# Tuning an antibody Fv against a DUF1653 protein

The starting design is an antibody Fv, a pair of heavy-chain and light-chain variable domains. It sits against the strands and neighbouring loops of a DUF1653 domain-containing protein from unclassified Caudoviricetes.

Target sequence: MTNNPITTSRVLHYKPRNTNYRMLHHNVKIKSSDGSWELGCVYQDKDSGNIYTRPYSMFDIGNWEIVK

Starting design: VH: EVQLVESGPGLVQPSQSLSITCTVSGFSLTKDEVHWVRQSPGKGLEWLGVIWSKGYTEYNAAFISRLSITKDNSKSQVFFKMNSLQPNDTAVYYCDREDDKTYIIDYWGQGTLVTVSA VL: DVLMTQSPLSLPVSLGDQASISCRSSQTVVNSKGDNWVEWYLQKPGQSPKLLIYKASNRFYGVPDRFSGSGSGTDFTLKISRVEAEDLGVYYCFQDFSLPLTFGGGTKLEIK

Predicted complex (target, then binder):
Amino acid sequence: MTNNPITTSRVLHYKPRNTNYRMLHHNVKIKSSDGSWELGCVYQDKDSGNIYTRPYSMFDIGNWEIVK
Amino acid sequence: EVQLVESGPGLVQPSQSLSITCTVSGFSLTKDEVHWVRQSPGKGLEWLGVIWSKGYTEYNAAFISRLSITKDNSKSQVFFKMNSLQPNDTAVYYCDREDDKTYIIDYWGQGTLVTVSA
Amino acid sequence: DVLMTQSPLSLPVSLGDQASISCRSSQTVVNSKGDNWVEWYLQKPGQSPKLLIYKASNRFYGVPDRFSGSGSGTDFTLKISRVEAEDLGVYYCFQDFSLPLTFGGGTKLEIK
């Protein structure tokens, strides 16, 4: 299994938009259109309040930083 | 000036519930987070949980089965409730501010002593 | 859980001495940018804790420059270059990187 530090993160920063996110849920199962399941997370933009979900595999390390 | 003031019952009987109100001023609950921490002679300082600006909570796993944190943004109040108190829950209970820009816990209330009778 | 281990538990000093307090975490508390999520608090007798140092090395507003913090990763130090009477009390380190958030056991700075 991967040692992905995002799986225990509490706050993320997205560099391209200079936006910060609170992690609401970790280790959620996300079903893809091909019928497979991936683990991912649910997170919230600290400013807008918009809620997003994404598999852990879709976090590009170059664009995302772990704040804590 | 950032201030937090805890208001609690002082004395609680065993097996009863504890309710503490944290009244805040000098910052907005719609932007900043509020943490709860207790201090006891036996266990020192223990982090209990946090309520975020958007209302979501995180609890210390040791307390999650009996702890509930809520708030009323318009009243600048955060509510702490813990069930099934026992004598080893005797402690000073604090509410603390986390600044929404720095993510640092920078200001503490004066604390309120809660004694659970033996 | 991240264990924060402070030493010494008690630090007797004379006024004007330098004091040094150690804190070690059982796991790393540094993010990928090099930010160390460690704070130092001072609790004077009869008071609530007050923030002194954030992110291991930054003095909070109003904290005298005789206080300095250093360290990285798992090993952190608080130094007081010249202890004054107002510096007496219990010092706590704290990590705000991993849940649950955890405090050190405290170091009591007292007059010998």

Every structure and outcome here comes from a computer model's reading of the interface, and none from an experiment. Residues are numbered sequentially along each chain, without an antibody numbering scheme.

The site is rich in positive charge, which the Fv meets with acidic side chains. Heavy-chain Glu33 forms salt bridges with target Arg22 and Lys46, heavy-chain Glu98 with target Arg22 and Lys68, and light-chain Asp96 with target Arg10 and Lys68. Aromatic rings fill in around them. Heavy-chain Trp52 and Tyr56 cover target Leu24, heavy-chain Tyr103 lies against target Val11, Lys46, Val67 and Lys68, and light-chain Trp37 rests on the last two.

Trial 1. Heavy-chain Trp52 to Glu, heavy-chain Tyr56 to Asn and light-chain Asn31 to Phe give a predicted loss. The new Asn hydrogen-bonds to target Gln44, and the Phe finds broad packing. However, the Glu gives up target Leu24, and the Phe cannot keep the old hydrogen bonds to the backbone of target Ile66 and Val67. No single culprit stands out, and the start remains the working design.

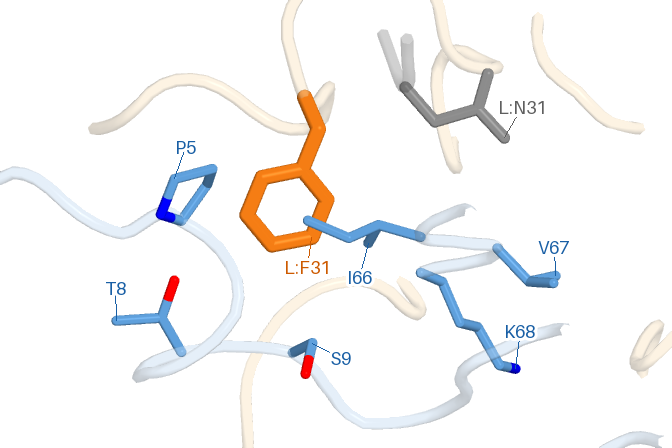
Light-chain Asn31 to Phe, with the old side chain gray, the new one orange, and target Pro5, Thr8, Ser9, Ile66, Val67 and Lys68 blue. Dashes in these pictures mark polar contacts in a single prediction; the description keeps to bonds found in a majority of the models.

Trial 2. With heavy-chain Lys31 to Leu, light-chain Asp96 to Tyr and light-chain Leu101 to Gly, predicted binding is much weaker. The Tyr still hydrogen-bonds to target Arg10, but a neutral ring cannot replace the salt bridges to target Arg10 and Lys68. The other two positions only graze the target to begin with, so the missing charge is the likeliest cause.

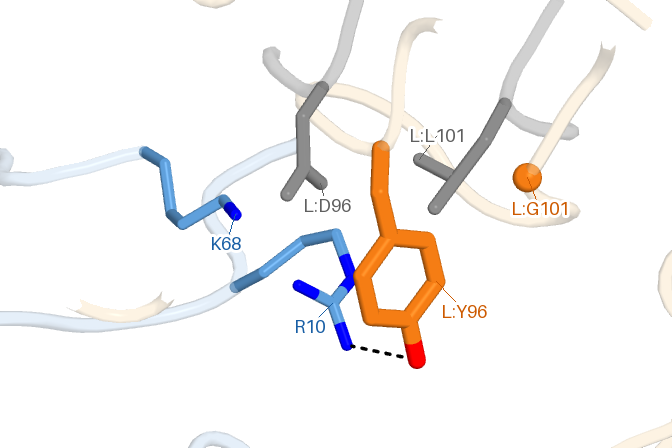
Light-chain Asp96 to Tyr and Leu101 to Gly, beside target Arg10 and Lys68.

Trial 3. Combining heavy-chain Asp100 to Tyr with light-chain Leu101 to Phe is expected to hurt. The Phe settles against target Arg10, while the Tyr finds no lasting partner. Elsewhere, target Lys68 loses its salt bridge to heavy-chain Glu98 and its packing with heavy-chain Tyr103, suggesting that the added bulk disturbs nearby contacts.

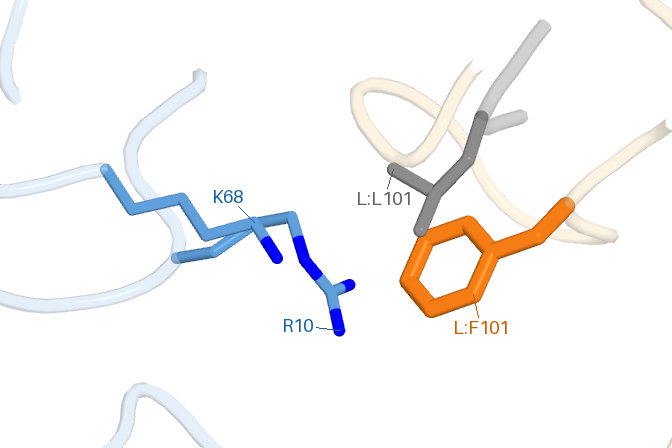
Light-chain Leu101 to Phe, near target Arg10 and Lys68.

Trial 4. Heavy-chain Ser53 to Asn brings a predicted gain. The Ser has no stable contact with the target, whereas the Asn hydrogen-bonds to the backbone of target Lys46. Its longer amide side chain probably spans a gap to this target loop that the short hydroxyl cannot. The mutation joins the working design.

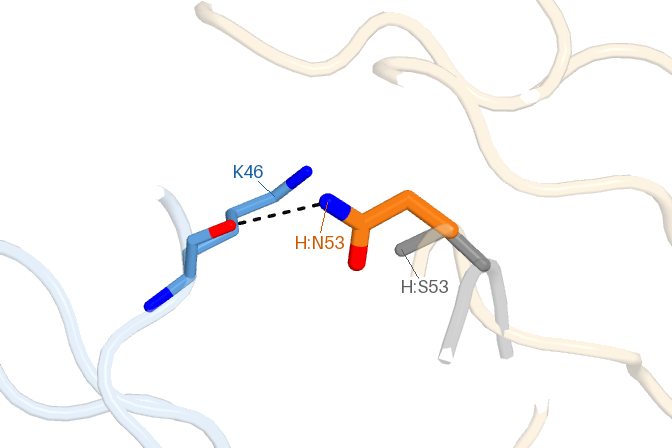
Heavy-chain Ser53 to Asn, with target Lys46.

Trial 5. Heavy-chain Tyr103 to Trp scores about level with the working design. Both rings lie against target Val11, Asn20, Arg22, Lys46 and Val67. Packing on target Lys68 drops away, but the hydrogen bond to it from the binder's backbone survives. The patch seems to accept either aromatic, and the Tyr stays.

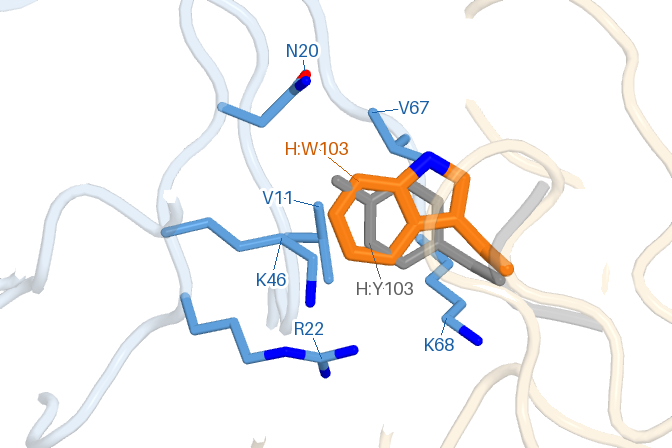
Heavy-chain Tyr103 to Trp, among target Val11, Asn20, Arg22, Lys46, Val67 and Lys68.

Trial 6. Light-chain Val38 to Leu leaves predicted binding essentially unchanged. Neither side chain holds a contact with the target, so this conservative swap has little apparent way to affect the interface. It is not kept.

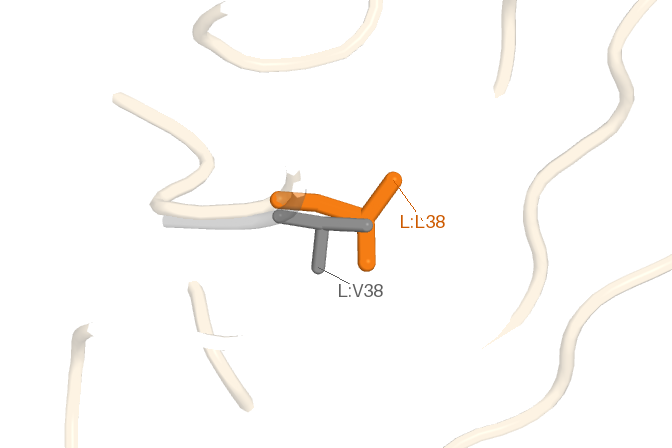
Light-chain Val38 to Leu, with no target residue near enough to draw.

Trial 7. Heavy-chain Tyr56 to Ala makes little predicted difference. The ring rests on target Leu24 and Gln44, while the Ala only brushes the former. That packing appears to be dispensable, a reminder that a visible contact need not contribute much. The working design keeps its Tyr.

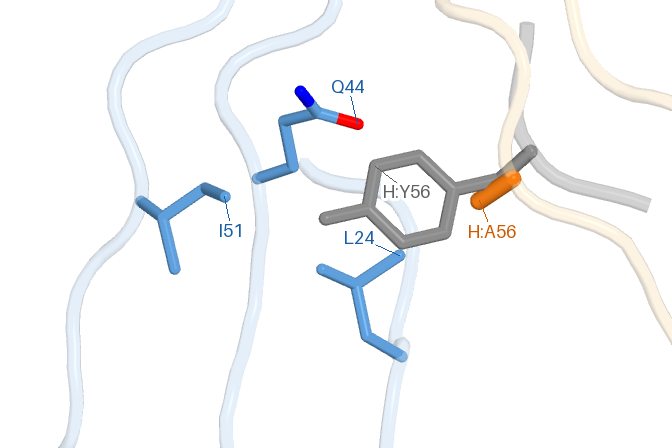
Heavy-chain Tyr56 to Ala, beside target Leu24, Gln44 and Ile51.

Trial 8. Heavy-chain Tyr56 to Trp, light-chain Asp96 to Ala and light-chain Leu99 to Pro produce a large predicted loss. The Trp lies against target Leu24 and His25, and the Pro maintains contact with target Arg10. The Ala, though, loses the salt bridges to target Arg10 and Lys68, along with a backbone hydrogen bond. As in trial 2, removing this acid is the leading suspect, although proline may also reshape the loop.

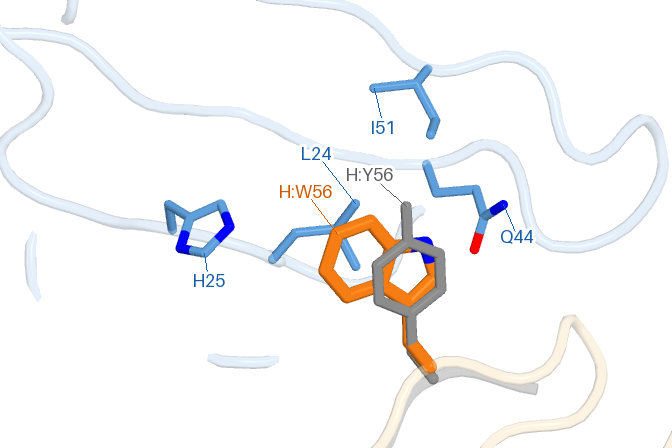
Heavy-chain Tyr56 to Trp, with target Leu24, His25, Gln44 and Ile51.

Trial 9. A variant with heavy-chain Tyr103 to Trp, light-chain Asn31 to Val and light-chain Phe97 to Leu outperforms the working design in silico. The Leu picks up packing on target Lys68 as the Trp lets it go, and the Val forfeits hydrogen bonds to the backbone of target Ile66 and Val67. These contacts do not readily explain the gain. Since the Trp alone is neutral in trial 5, the light-chain mutations probably contribute. All three are carried forward.

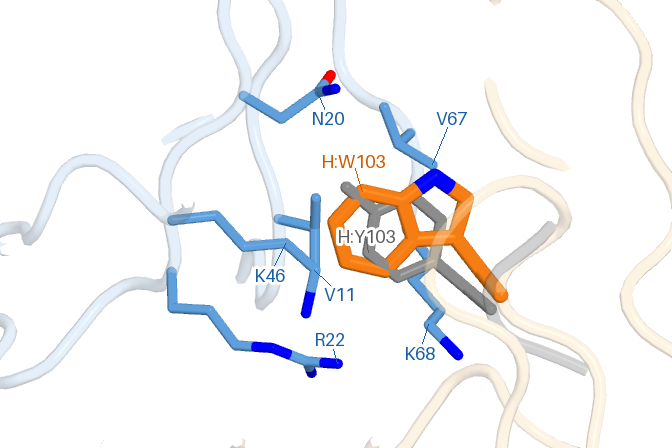
Heavy-chain Tyr103 to Trp, shown with target Val11, Asn20, Arg22, Lys46, Val67 and Lys68.

Trial 10. After heavy-chain Trp52 to Tyr, heavy-chain Glu98 to Asp and light-chain Leu97 to Gln, predicted binding is weaker. The Tyr preserves packing on target Arg22 and Leu24. The Asp keeps the negative charge but loses the salt bridges to target Arg22 and Lys68, plausibly because it is one carbon shorter. The Gln may share the blame, as it drops a backbone hydrogen bond to target Arg10 and packing on target Lys68.

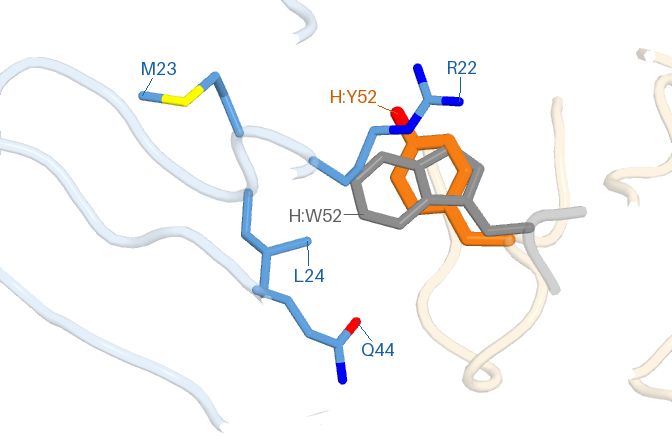
Heavy-chain Trp52 to Tyr, near target Arg22, Met23, Leu24 and Gln44.

Trial 11. Light-chain Lys33 to Leu together with light-chain Asp96 to Phe scores far below the working design. Both mutations put a hydrophobic group where a charge has a partner. The Leu loses the salt bridge to target Glu65, and the Phe loses those to target Arg10 and Lys68. Its backbone still hydrogen-bonds to target Arg10, which apparently cannot compensate.

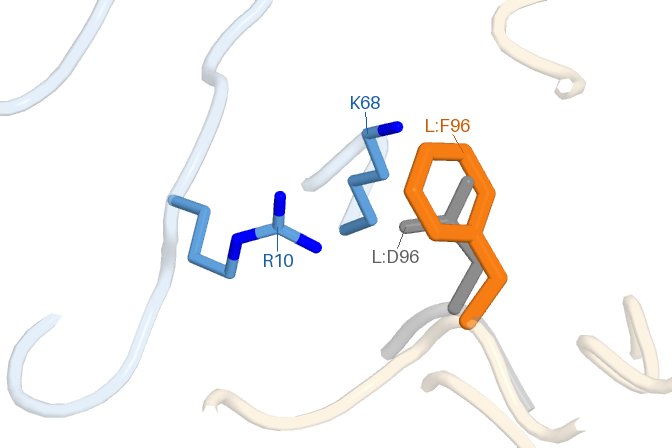
Light-chain Asp96 to Phe, with target Arg10 and Lys68.

Trial 12. Heavy-chain Trp103 to Tyr, a return to the starting residue, is predicted to be neutral. The Tyr adds a hydrogen bond to target Asn20 and regains packing on target Lys68, with no evident benefit. This supports the view that the gain in trial 9 comes from the light chain. The Trp remains in place.

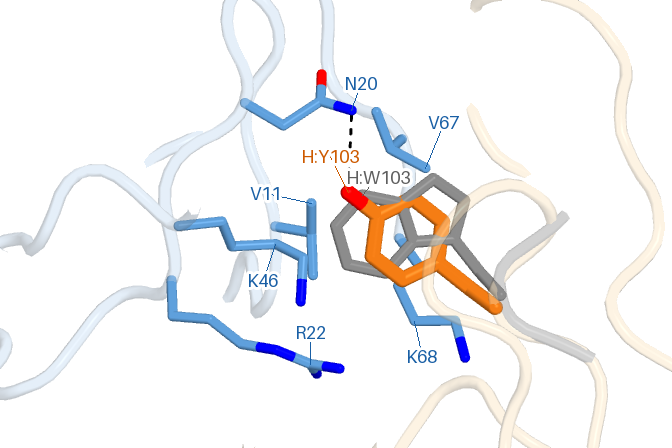
Heavy-chain Trp103 to Tyr, among target Val11, Asn20, Arg22, Lys46, Val67 and Lys68.

Trial 13. Light-chain Leu97 to Tyr is expected neither to help nor to hurt. Packing on target Lys68 disappears, while the hydrogen bond to target Arg10 persists through the binder's backbone. Backbone placement may matter more here than the particular side chain. The Leu is retained.

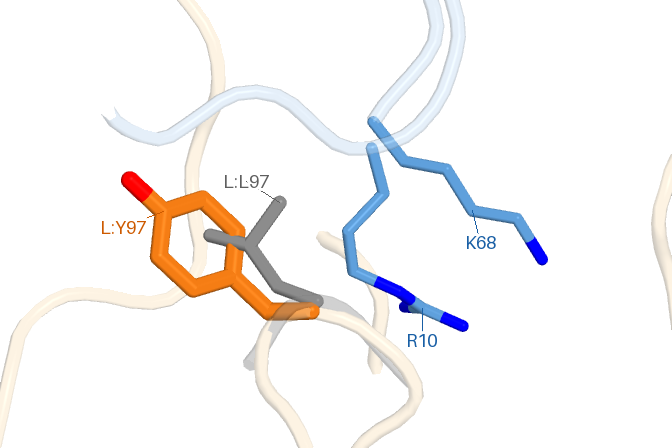
Light-chain Leu97 to Tyr, beside target Arg10 and Lys68.

Trial 14. The combination of heavy-chain Asn53 to Asp, light-chain Ser98 to Asn and light-chain Leu99 to Gly underperforms in silico. The Asp trades a hydrogen bond with the backbone of target Lys46 for a salt bridge to its side chain. The Gly gives up most of the contact with target Arg10, and light-chain Asp96 and Leu97 lose their backbone hydrogen bonds to that arginine. Either the trade or a looser light-chain loop could be responsible.

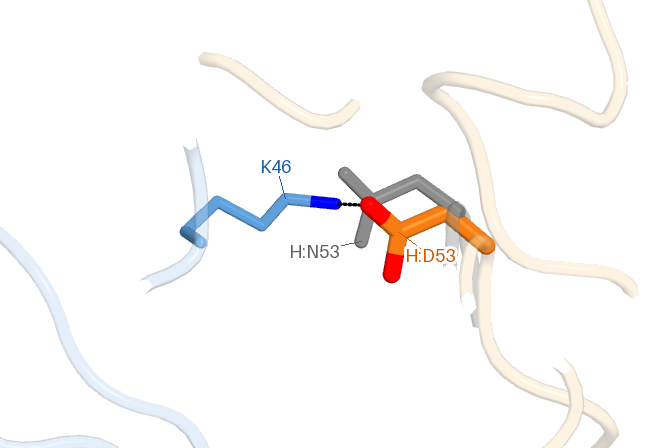
Heavy-chain Asn53 to Asp, with target Lys46.

Trial 15. Heavy-chain Asn53 to Thr and heavy-chain Tyr56 to Phe bring a large predicted loss. The shorter, branched Thr misses the hydrogen bond to the backbone of target Lys46, and the Phe keeps target Leu24 but leaves target Gln44. Because removing the whole ring is tolerated in trial 7, the Thr looks the likelier cause, though the contacts hardly account for so steep a drop.

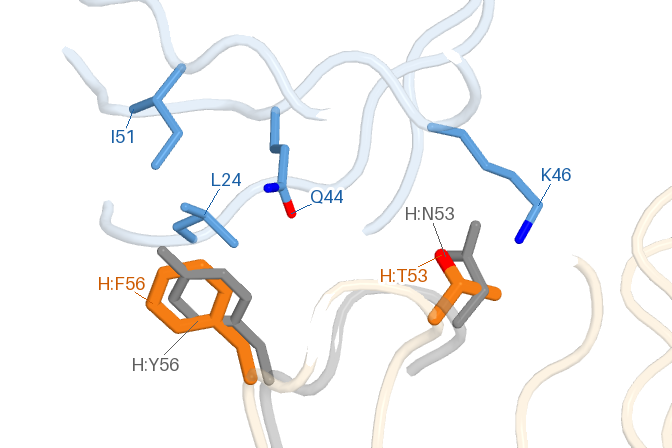
Heavy-chain Asn53 to Thr and Tyr56 to Phe, near target Leu24, Gln44, Lys46 and Ile51.

Trial 16. With heavy-chain Trp52 to Leu and light-chain Ser32 to Asp, predicted binding is stronger. The Leu stays against target Arg22 but releases target Leu24. The Asp just reaches target Asn3, and light-chain Leu97 gains packing on target Asn4. A smaller hydrophobic group may fit better, or extra negative charge may suit this basic site, but the contacts do not settle it. Both mutations enter the working design.

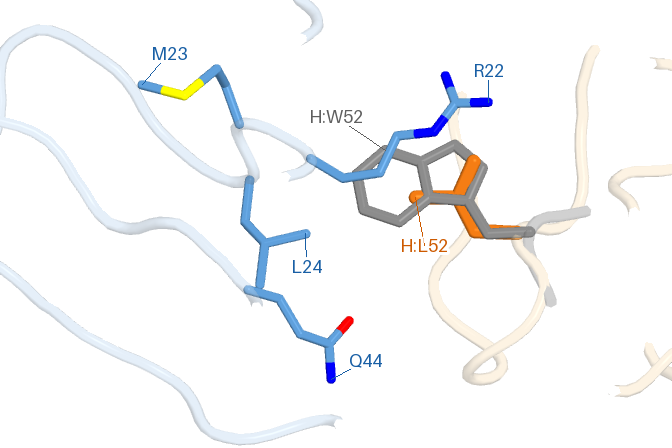
Heavy-chain Trp52 to Leu, beside target Arg22, Met23, Leu24 and Gln44.

Trial 17. Pairing heavy-chain Lys31 to Arg with light-chain Asp96 to Thr is expected to hurt badly. The Thr makes backbone hydrogen bonds to target Arg10 and Lys68 but offers no charge for salt bridges. Target Lys46 also loses its hydrogen bonds with heavy-chain positions 31 and 53. It gains a salt bridge to heavy-chain Asp100, seemingly too little to offset the damage on both chains.

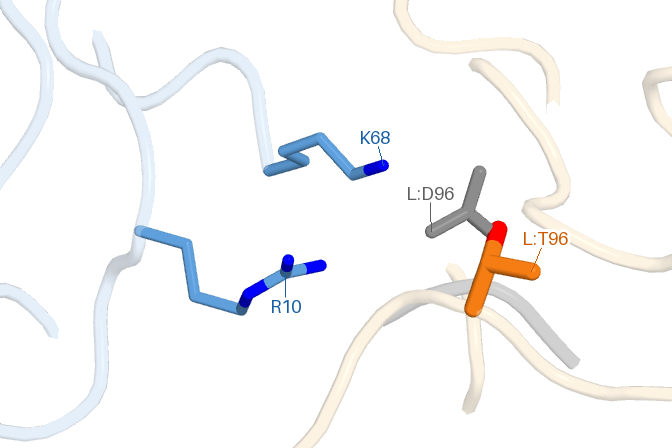
Light-chain Asp96 to Thr, near target Arg10 and Lys68.

Trial 18. Heavy-chain Asn53 to Asp, light-chain Lys33 to Ile and light-chain Asp96 to Gly together score far below the working design. The new Asp again swaps its hydrogen bond with target Lys46 for a salt bridge, and the Ile maintains packing on target Glu65. The Gly engages target Arg10 and Lys68 through its backbone only, so the lost salt bridges are once more the probable main cost.

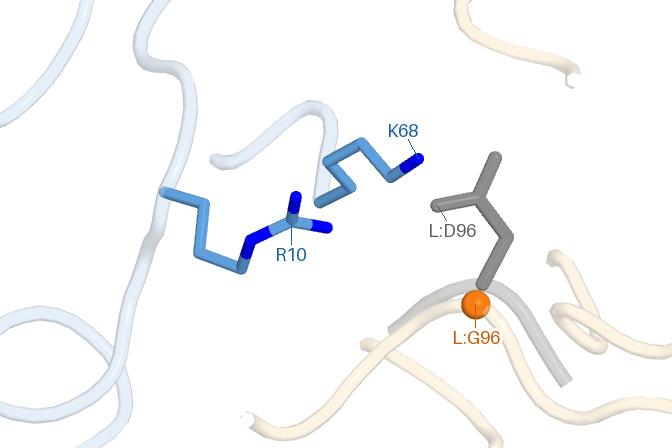
Light-chain Asp96 to Gly, with target Arg10 and Lys68.

The best design is the one from trial 16, which scores far above the start and has a confidently predicted interface. It carries heavy-chain Trp52 to Leu, Ser53 to Asn and Tyr103 to Trp, plus light-chain Asn31 to Val, Ser32 to Asp and Phe97 to Leu.

Final design: VH: EVQLVESGPGLVQPSQSLSITCTVSGFSLTKDEVHWVRQSPGKGLEWLGVILNKGYTEYNAAFISRLSITKDNSKSQVFFKMNSLQPNDTAVYYCDREDDKTWIIDYWGQGTLVTVSA VL: DVLMTQSPLSLPVSLGDQASISCRSSQTVVVDKGDNWVEWYLQKPGQSPKLLIYKASNRFYGVPDRFSGSGSGTDFTLKISRVEAEDLGVYYCFQDLSLPLTFGGGTKLEIK

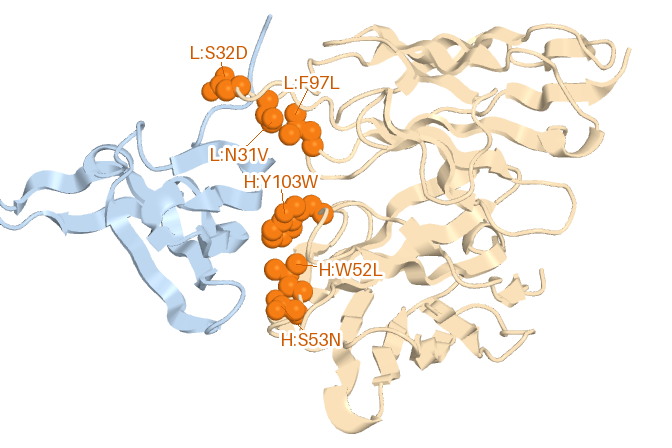
The final complex, with the target pale blue, the binder pale orange and the side chains that differ from the start as orange spheres.

Against this target, the predictions favor acids placed to reach its basic side chains. The strongest case is light-chain Asp96, paired with target Arg10 and Lys68: every variant that replaces it suffers a large predicted loss, although each carries other mutations too. Heavy-chain Glu33 and Glu98 extend the network to target Arg22 and Lys46, and the second of these acids seems to need its full length. At heavy-chain position 53, the favored residue is Asn, hydrogen-bonded to the backbone of target Lys46, and it provides the only predicted gain traced to a single mutation.

The packing positions look more forgiving. Heavy-chain 103 takes Tyr or Trp, heavy-chain 56 takes Tyr or Ala, and light-chain 97 takes Leu or Tyr. Heavy-chain Leu52 and light-chain Val31 and Asp32 are supported only as parts of combinations. The predictions argue against removing or shortening the paired acids, replacing heavy-chain Asn53, or disturbing the light-chain loop that holds target Arg10, even when a new contact appears in exchange.